Mutating a minibinder against a nucleotidyl transferase domain protein

The target was the polymerase nucleotidyl transferase domain-containing protein of Jiella endophytica.

Target sequence: MSETRRDPGPMGRSRRNAPIHGLSGLQETPIFCGERERRAMSVVTISERKMREASRRSAAAARVAARLRDYARREGGRFVLFGSAARGTMDHKSDLDVLVDFPIAREHEAFAYLEEACRLEGLDLDALTFRTMSTDFLERNARDLQVLA

Starting binder sequence: DEIEELYEMAMDVLDEIEKFGLDEYTRNARKSVEEIYEMAMNGINANKIRKALKMYLILLLKKLIKLIRRQ

The predicted pose of the binder on its target:
Amino acid sequence: MSETRRDPGPMGRSRRNAPIHGLSGLQETPIFCGERERRAMSVVTISERKMREASRRSAAAARVAARLRDYARREGGRFVLFGSAARGTMDHKSDLDVLVDFPIAREHEAFAYLEEACRLEGLDLDALTFRTMSTDFLERNARDLQVLA
Amino acid sequence: DEIEELYEMAMDVLDEIEKFGLDEYTRNARKSVEEIYEMAMNGINANKIRKALKMYLILLLKKLIKLIRRQ
């Protein structure tokens, strides 16, 4: 969807509802400052929402990681974080990236546990099985792995 | 029946993934699917095998979708 015509300008696409004060410089200054402050506040609000979501995802990831570590200790296996969660750089769009490394007969149960833990936290999940990863993939990511066991 | 159908679907998806040149990935995945299928032939819990094959089919479909989107 695209828009044009008044740059906000024409007078307004969306009409600016701010009063018009073309009198003294003091009046113009406050009004103009208000308009700039509203735009600035809008930008800060957008940035604040993104930072809140990034923080929420990071905290959720930490809680999930704790649950995954407990599960791995009980059931005998491991989960391995990689990507932004392992680096500590999750943003507002980040998935939790997890390699599942369990004996083949119990692998699907580990996946189900991981999926439920993420669902409960509203955390997007990108889960892979260790069994299928290439040697190249593992070597490229070796420094950014966080083992949960 | 259902186990055999899931096995065949997983192998069909792997044939499609292999067209993208991921030889090590597809070898490793075929080995895992075969191992699960052999567990069924040895009389191991059919419900557990069915769930494991469904999980692999889903993982493989996700992989294939990502590969197609990168084209």
């Amino acid at each position: 969807m695209s828009e044009t015509r008044r740059d906000p300008g024409p007078m307004g696409r969306s009409r600016r509802n701010a009063p018009i004060h073309g009198l003294s410089g003091l009046q113009e200054t406050p009004i103009f400052c208000g308009e700039r402050e509203r735009r600035a506040m809008s930008v800060v609000t957008i940035s604040e929402r993104k930072m809140r979501e990034a923080s929420r995802r990071s905290a959720a990831a930490a809680r999930v990681a704790a649950r995954l570590r407990d599960y791995a200790r009980r059931e005998g296996g491991r989960f391995v974080l990689f990507g932004s969660a392992a680096r500590g750089t999750m943003d507002h769009k980040s998935d939790l990236d997890v390699l599942v490394d369990f004996p083949i007969a119990r692998e699907h149960e580990a996946f189900a546990y991981l999926e439920e833990a993420c669902r409960l936290e509203g955390l997007d999940l990108d889960a892979l099985t260790f069994r299928t990863m290439s040697t190249d993939f593992l070597e490229r990511n070796a420094r950014d792995l966080q083992v949960l066991a | 029946d259902e186990i055999e159908e899931l096995y065949e679907m997983a192998m069909d998806v792997l044939d499609e993934i292999e067209k993208f040149g991921l030889d090590e990935y597809t070898r490793n995945a075929r080995k895992s699917v075969e191992e699960i299928y052999e567990m069924a032939m040895n009389g191991i819990n059919a419900n557990k095998i069915r769930k494991a094959l469904k999980m692999y089919l889903i993982l493989l479909l996700k992989k294939l979708i990502k590969l197609i989107r990168r084209q």

Nothing was measured in the laboratory; all structures and effects on binding are a model's predictions.

The first variant combined E24Q and K51Y. In helix 2 of the binder, E24 had rested against target S134 and hydrogen-bonded to T135, including its backbone; in helix 3, K51 had touched target H108. This variant was predicted to bind much less strongly than the starting design, which remained the running best. It could not be placed confidently on the target, and neither mutation could be singled out.

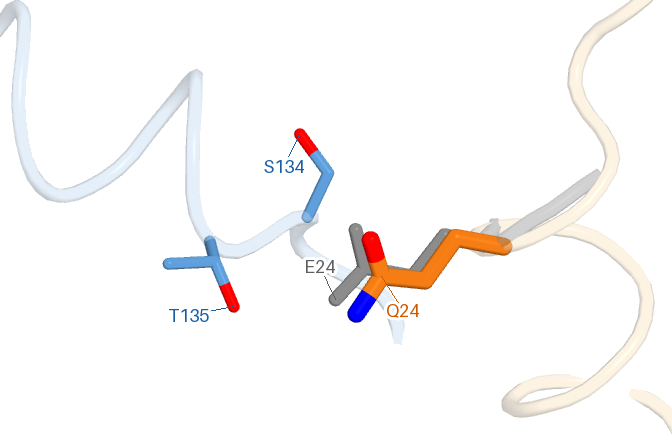
E24Q near target S134 and T135, with the variant laid onto the earlier pose, the old side chain gray, the new one orange and target residues blue. These views use one predicted model apiece and draw its polar contacts as dashes; a bond that most other predictions lack is treated as absent in the text.

I58R replaced a helix 3 residue that had no steady contact with the target. In simulations of the complex, the variant was predicted to bind more favorably, and it became the running best. R58 formed a salt bridge with target E115, while binder K62 gained bonds to target D126 and the A127 backbone. The long, positive side chain apparently reached a charge that isoleucine could not use.

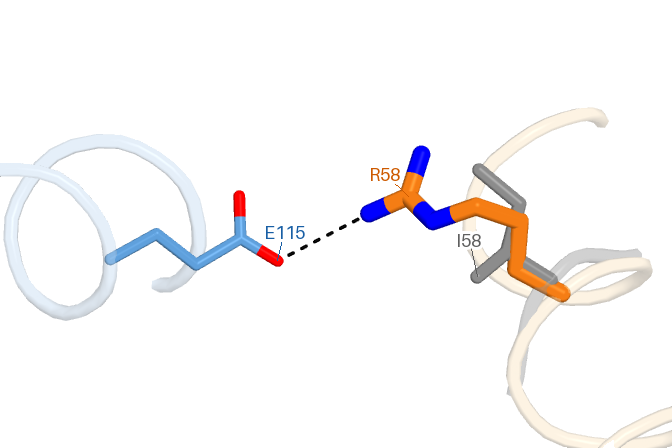
I58R beside target E115.

Y56E removed a helix 3 tyrosine that lay against target E107 and T129 and hydrogen-bonded to E107. If this mutation were made, binding would be expected to be severely compromised, so it was dropped. The pose shifted, and E56 paired with target R131 but sat close to the negative E107. The new salt bridge seemingly could not offset that repulsion and the loss of tyrosine's contacts.

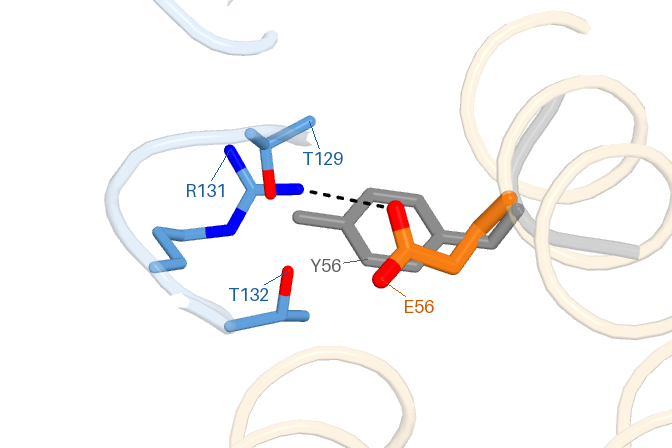
Y56E among target T129, R131 and T132, with the old binder laid onto the new pose.

M55V and R58L came together in helix 3, where M55 had touched target E107, H108 and F111, and R58 had paired with E115. The variant was predicted to bind far less strongly and was discarded. In a shifted pose, V55 met target F111, A112 and E115, L58 made no steady contact, and binder E24 left T135. Either the shorter side chain at 55 or the missing charge could have unseated the helix.

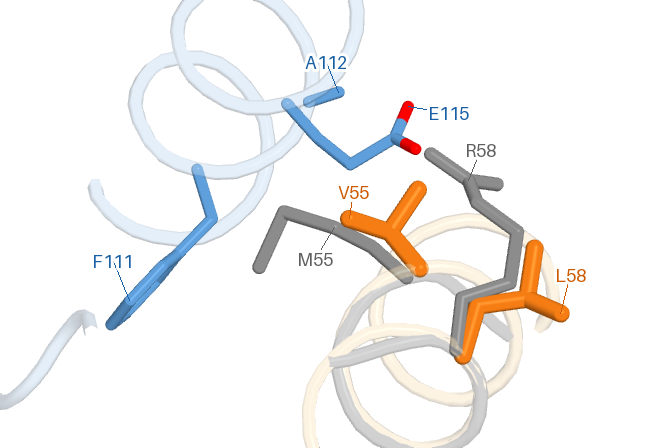
M55V and R58L near target F111, A112 and E115, with the old binder laid onto the new pose.

Y25K, E35R and K62I altered three contacts: Y25 with target T132 and M133, E35 with I104, and K62 with D126 and A127. The variant's computed binding was far less favorable than that of the running best. No reliable pose emerged to show which mutation mattered.

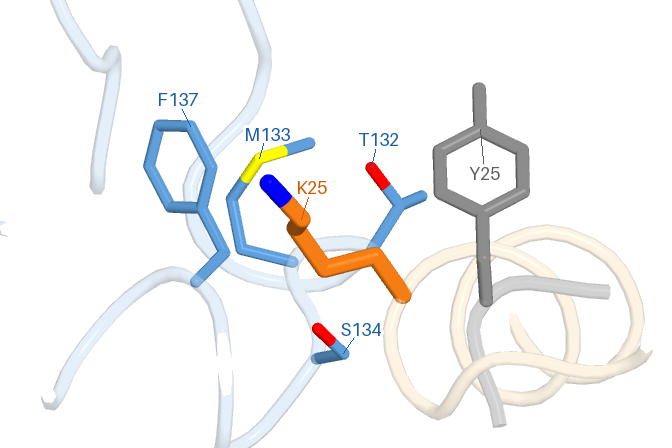
Y25K near target T132, M133, S134 and F137, with the variant laid onto the earlier pose.

E24M and Y25F changed the helix 2 neighbors that touched target residues T132 to T135. Together they would be expected to weaken binding greatly, and neither was kept. F25 still lay against target T132 and M133 and added L128, but M24 only grazed S134. The lost hydrogen bonds to T135 were a plausible cause, although Y25F was not tested alone.

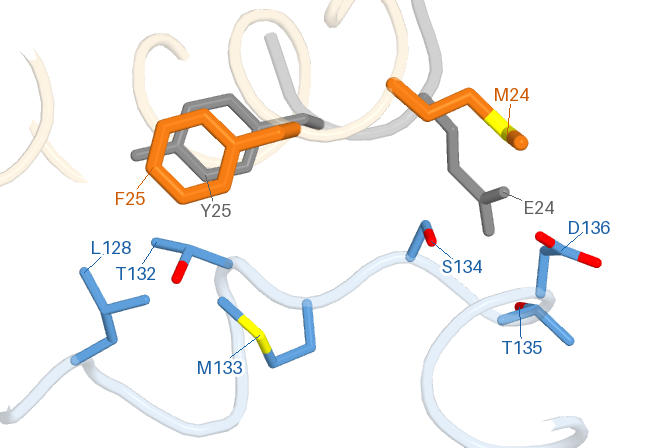
Y25F and E24M beside target L128 and T132 to D136.

Y25I, on its own, replaced the ring that rested on target T132 and M133. The variant was predicted to bind much less strongly and was set aside. I25 merely brushed target T132 and S134, and binder Y56 and L59 also lost contacts. A short, branched side chain apparently could not cover the same surface.

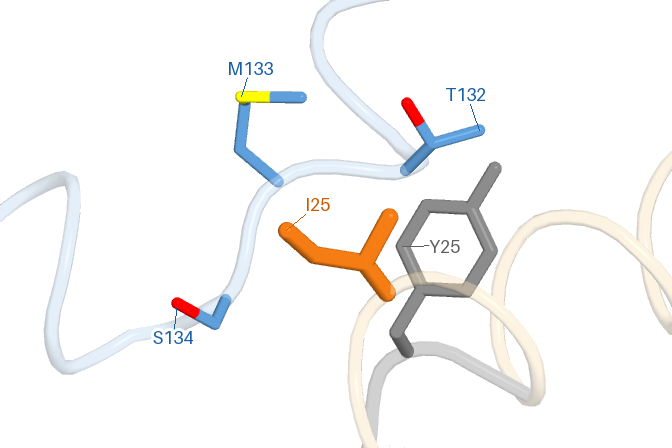
Y25I beside target T132, M133 and S134.

N28Q and M39A both fell in helix 2. N28 had touched target T132 and hydrogen-bonded to the M133 backbone, while M39 had touched A105. In simulations, the variant was predicted to bind far less favorably than the running best and had no dependable pose. Lengthening the amide might have spoiled its hydrogen bond, or alanine might have left a gap.

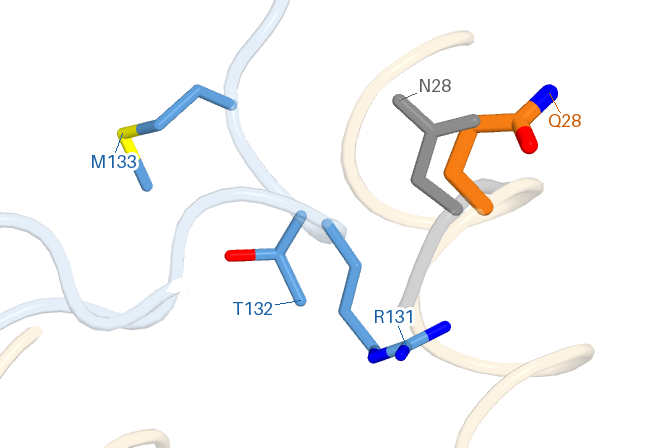
N28Q near target R131, T132 and M133, with the variant laid onto the earlier pose.

E24I put a hydrocarbon side chain in place of the glutamate that bonded to target T135. If it were made, binding would be expected to suffer badly, so it was not retained. The pose was uncertain, but this single mutation suggested that the polar contact mattered.

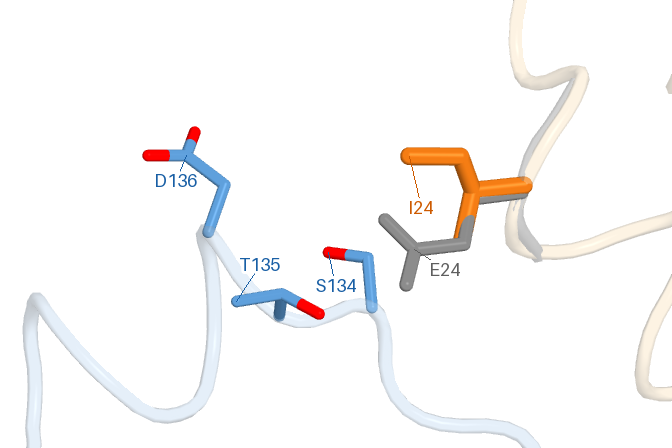
E24I near target S134, T135 and D136, with the variant laid onto the earlier pose.

Y56I exchanged the tyrosine touching target E107 and T129 for a smaller, uncharged residue. The variant was predicted to bind far less strongly and was dropped. It too lacked a confident pose. Because isoleucine added no charge, repulsion was unlikely to be the whole explanation at position 56; the ring, its hydroxyl or both seemed necessary.

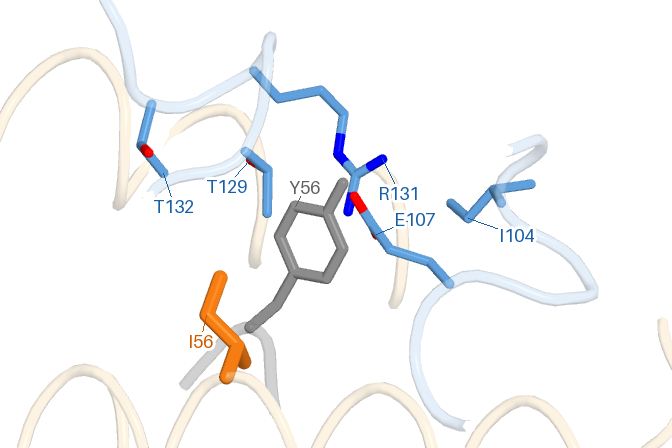
Y56I among target I104, E107, T129, R131 and T132.

Y25W, N28D and K51R changed two residues facing target T132 and M133 and one facing H108. The variant's modelled binding was much less favorable than that of the running best. Each replacement resembled the original, yet no trustworthy pose was found, leaving the cause unresolved.

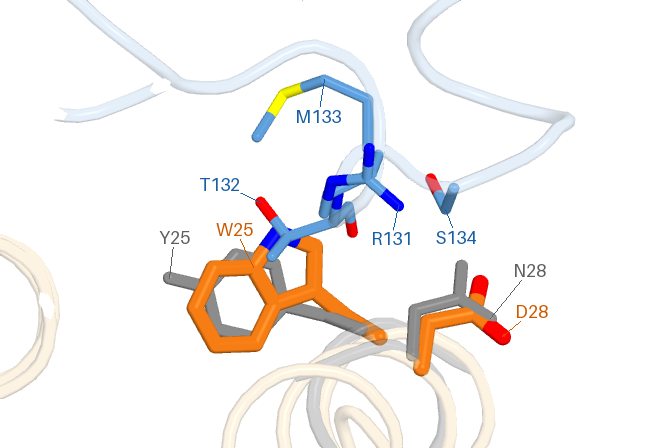
N28D and Y25W near target R131 to S134, with the variant laid onto the earlier pose.

The next variant carried E35T, I44A and Y56F. E35 had touched target I104, the loop residue I44 had no steady contact, and Y56 had bonded to target E107. These mutations would be expected to impair binding severely and were discarded. T35 still touched target I104 and A44 stayed free, but F56 met T132 instead of E107 and T129. The missing hydroxyl was a likely contributor, though it was not isolated.

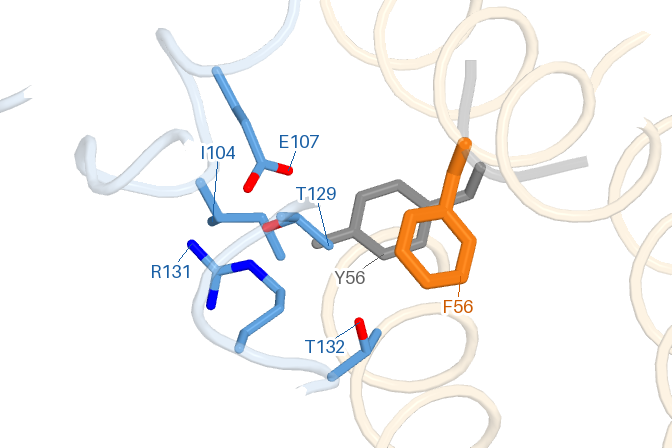
Y56F among target I104, E107, T129, R131 and T132.

S32A and M55L changed a helix 2 serine against target R131 and the methionine against E107, H108 and F111. The variant was predicted to bind more strongly, and it became the running best. Both new residues kept the same partners, and binder M39 gained target I104. Alanine favors helices and leucine is less flexible than methionine, so either might have steadied the interface.

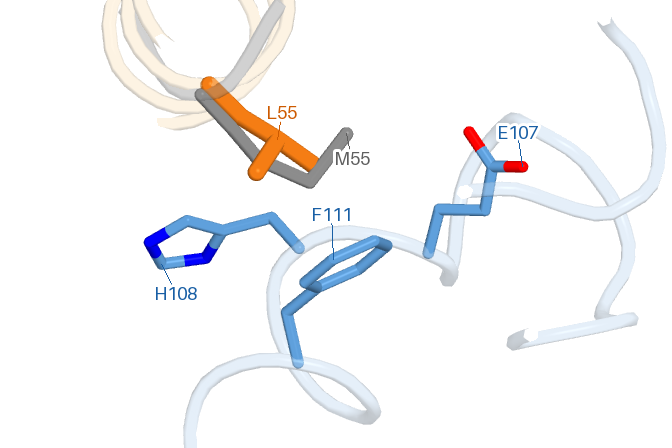
M55L beside target E107, H108 and F111.

E24I was then tried on this new background, where E24 still bonded to target T135. In simulations, the variant was predicted to bind less favorably than the running best and was dropped, though the penalty was smaller than before. I24 touched target S134 but made no hydrogen bonds, again suggesting that packing could not replace them.

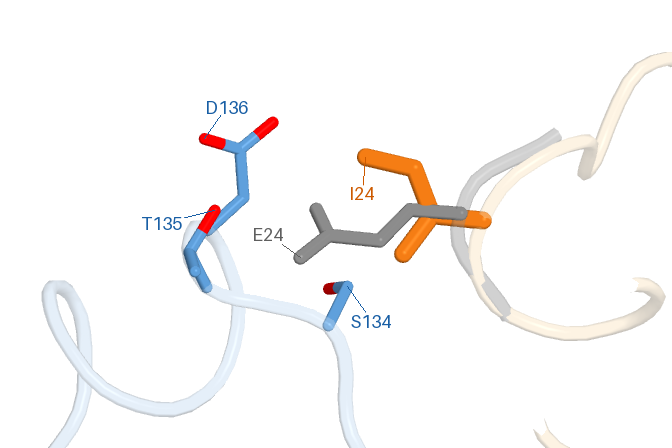
E24I beside target S134, T135 and D136.

N45D, A52L and K66R were combined next. N45, in a loop, and A52, in helix 3, had no steady target contacts, while K66 had paired with target D126. If these mutations were made, binding would be expected to improve, and all three entered the running best. D45 stayed free, L52 lightly touched target I104, A105, E107 and H108, and R66 kept the salt bridge. Binder K48 gained a hydrogen bond to the target A105 backbone, and Y56 reached I104, although M39 and L55 each lost a contact. A closer fit around that loop was possible, but no single mutation could be credited.

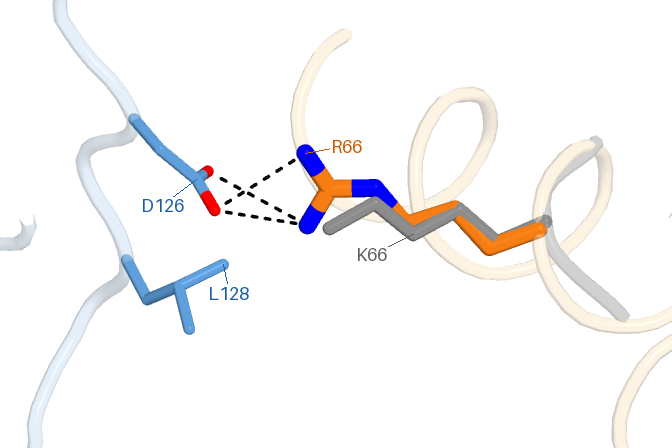
K66R beside target D126 and L128.

E24R, A32L and K48V altered the contacts with target T135, R131 and A105, respectively; K48 had also paired with target E109. The variant was predicted to bind much less strongly and was not kept. R24 only skimmed target D136, L32 stayed on R131, and V48 touched H108. Losing polar bonds at two separate sites probably outweighed the new packing.

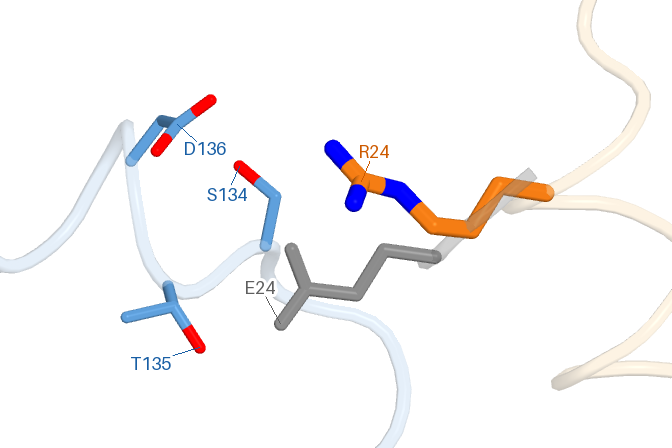
E24R beside target S134, T135 and D136.

N28V and R66K changed the residues bonded to the target M133 backbone and D126. The variant's computed binding was less favorable, leaving the running best unchanged. K66 kept the salt bridge, whereas V28 touched target R131 and T132 without a hydrogen bond, and binder E24 lost its bonds to T135. N28 may have helped hold that loop, though the return to lysine could also have contributed.

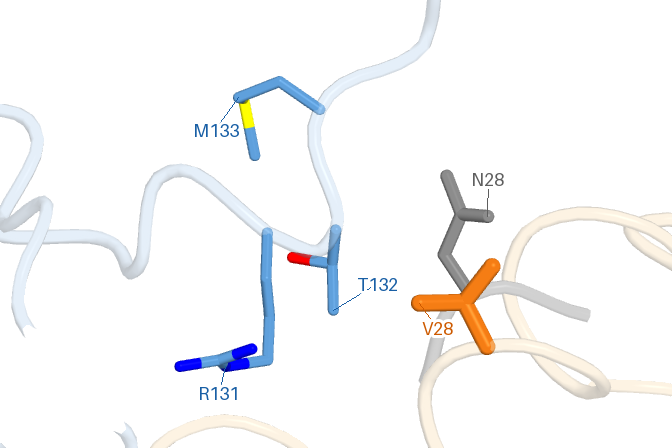
N28V beside target R131, T132 and M133.

E24R was paired with K62F, replacing the partners of target T135 and of D126 and A127. If both mutations were made, binding would be expected to be greatly compromised, so they were dropped. R24 hydrogen-bonded to target T135 but not to its backbone, and F62 found no steady partner. Either loss could have weakened the interface.

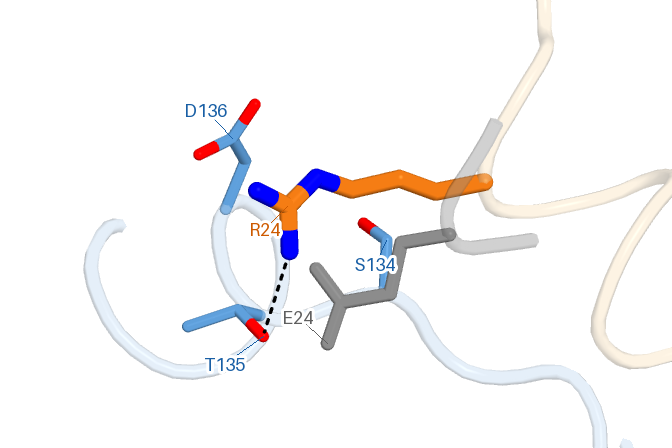
E24R beside target S134, T135 and D136.

The best design overall carried S32A, N45D, A52L, M55L, I58R and K66R. It was predicted to bind far better than the starting design, with a confidently modelled interface.

Final binder sequence: DEIEELYEMAMDVLDEIEKFGLDEYTRNARKAVEEIYEMAMNGIDANKIRKLLKLYLRLLLKKLIRLIRRQ

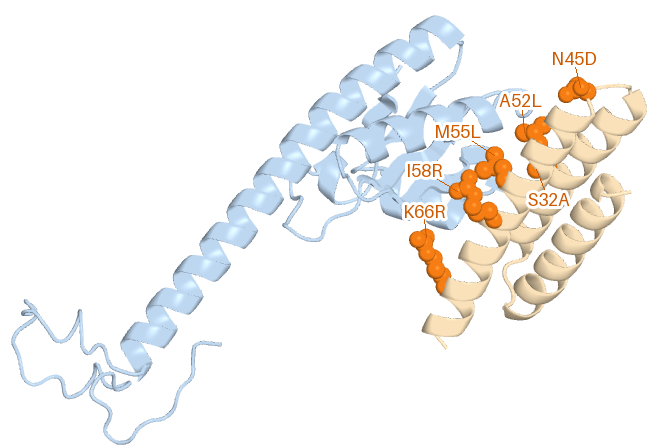
The whole final complex, with the target pale blue, the binder pale orange and the side chains that differ from the start as orange spheres.

Against this target, the predictions favored a helix 2 that gripped the stretch from R131 to T135: glutamate at binder position 24 for hydrogen bonds to T135, tyrosine at 25 against T132 and M133, and asparagine at 28 for the M133 backbone. In helix 3, they favored tyrosine at 56 bonded to target E107, with leucines at 55 and 59 against F111. Binder E35, I36 and M39 covered target I104 and A105.

The target's acidic residues were best met by long, positive side chains: binder K48 for E109, R58 for E115, and K62 and R66 for D126. Of these, only R58 was tested in isolation. The predictions argued against replacing E24 or Y56, shrinking Y25, placing a negative charge beside target E107, or trading polar bonds for hydrophobic bulk.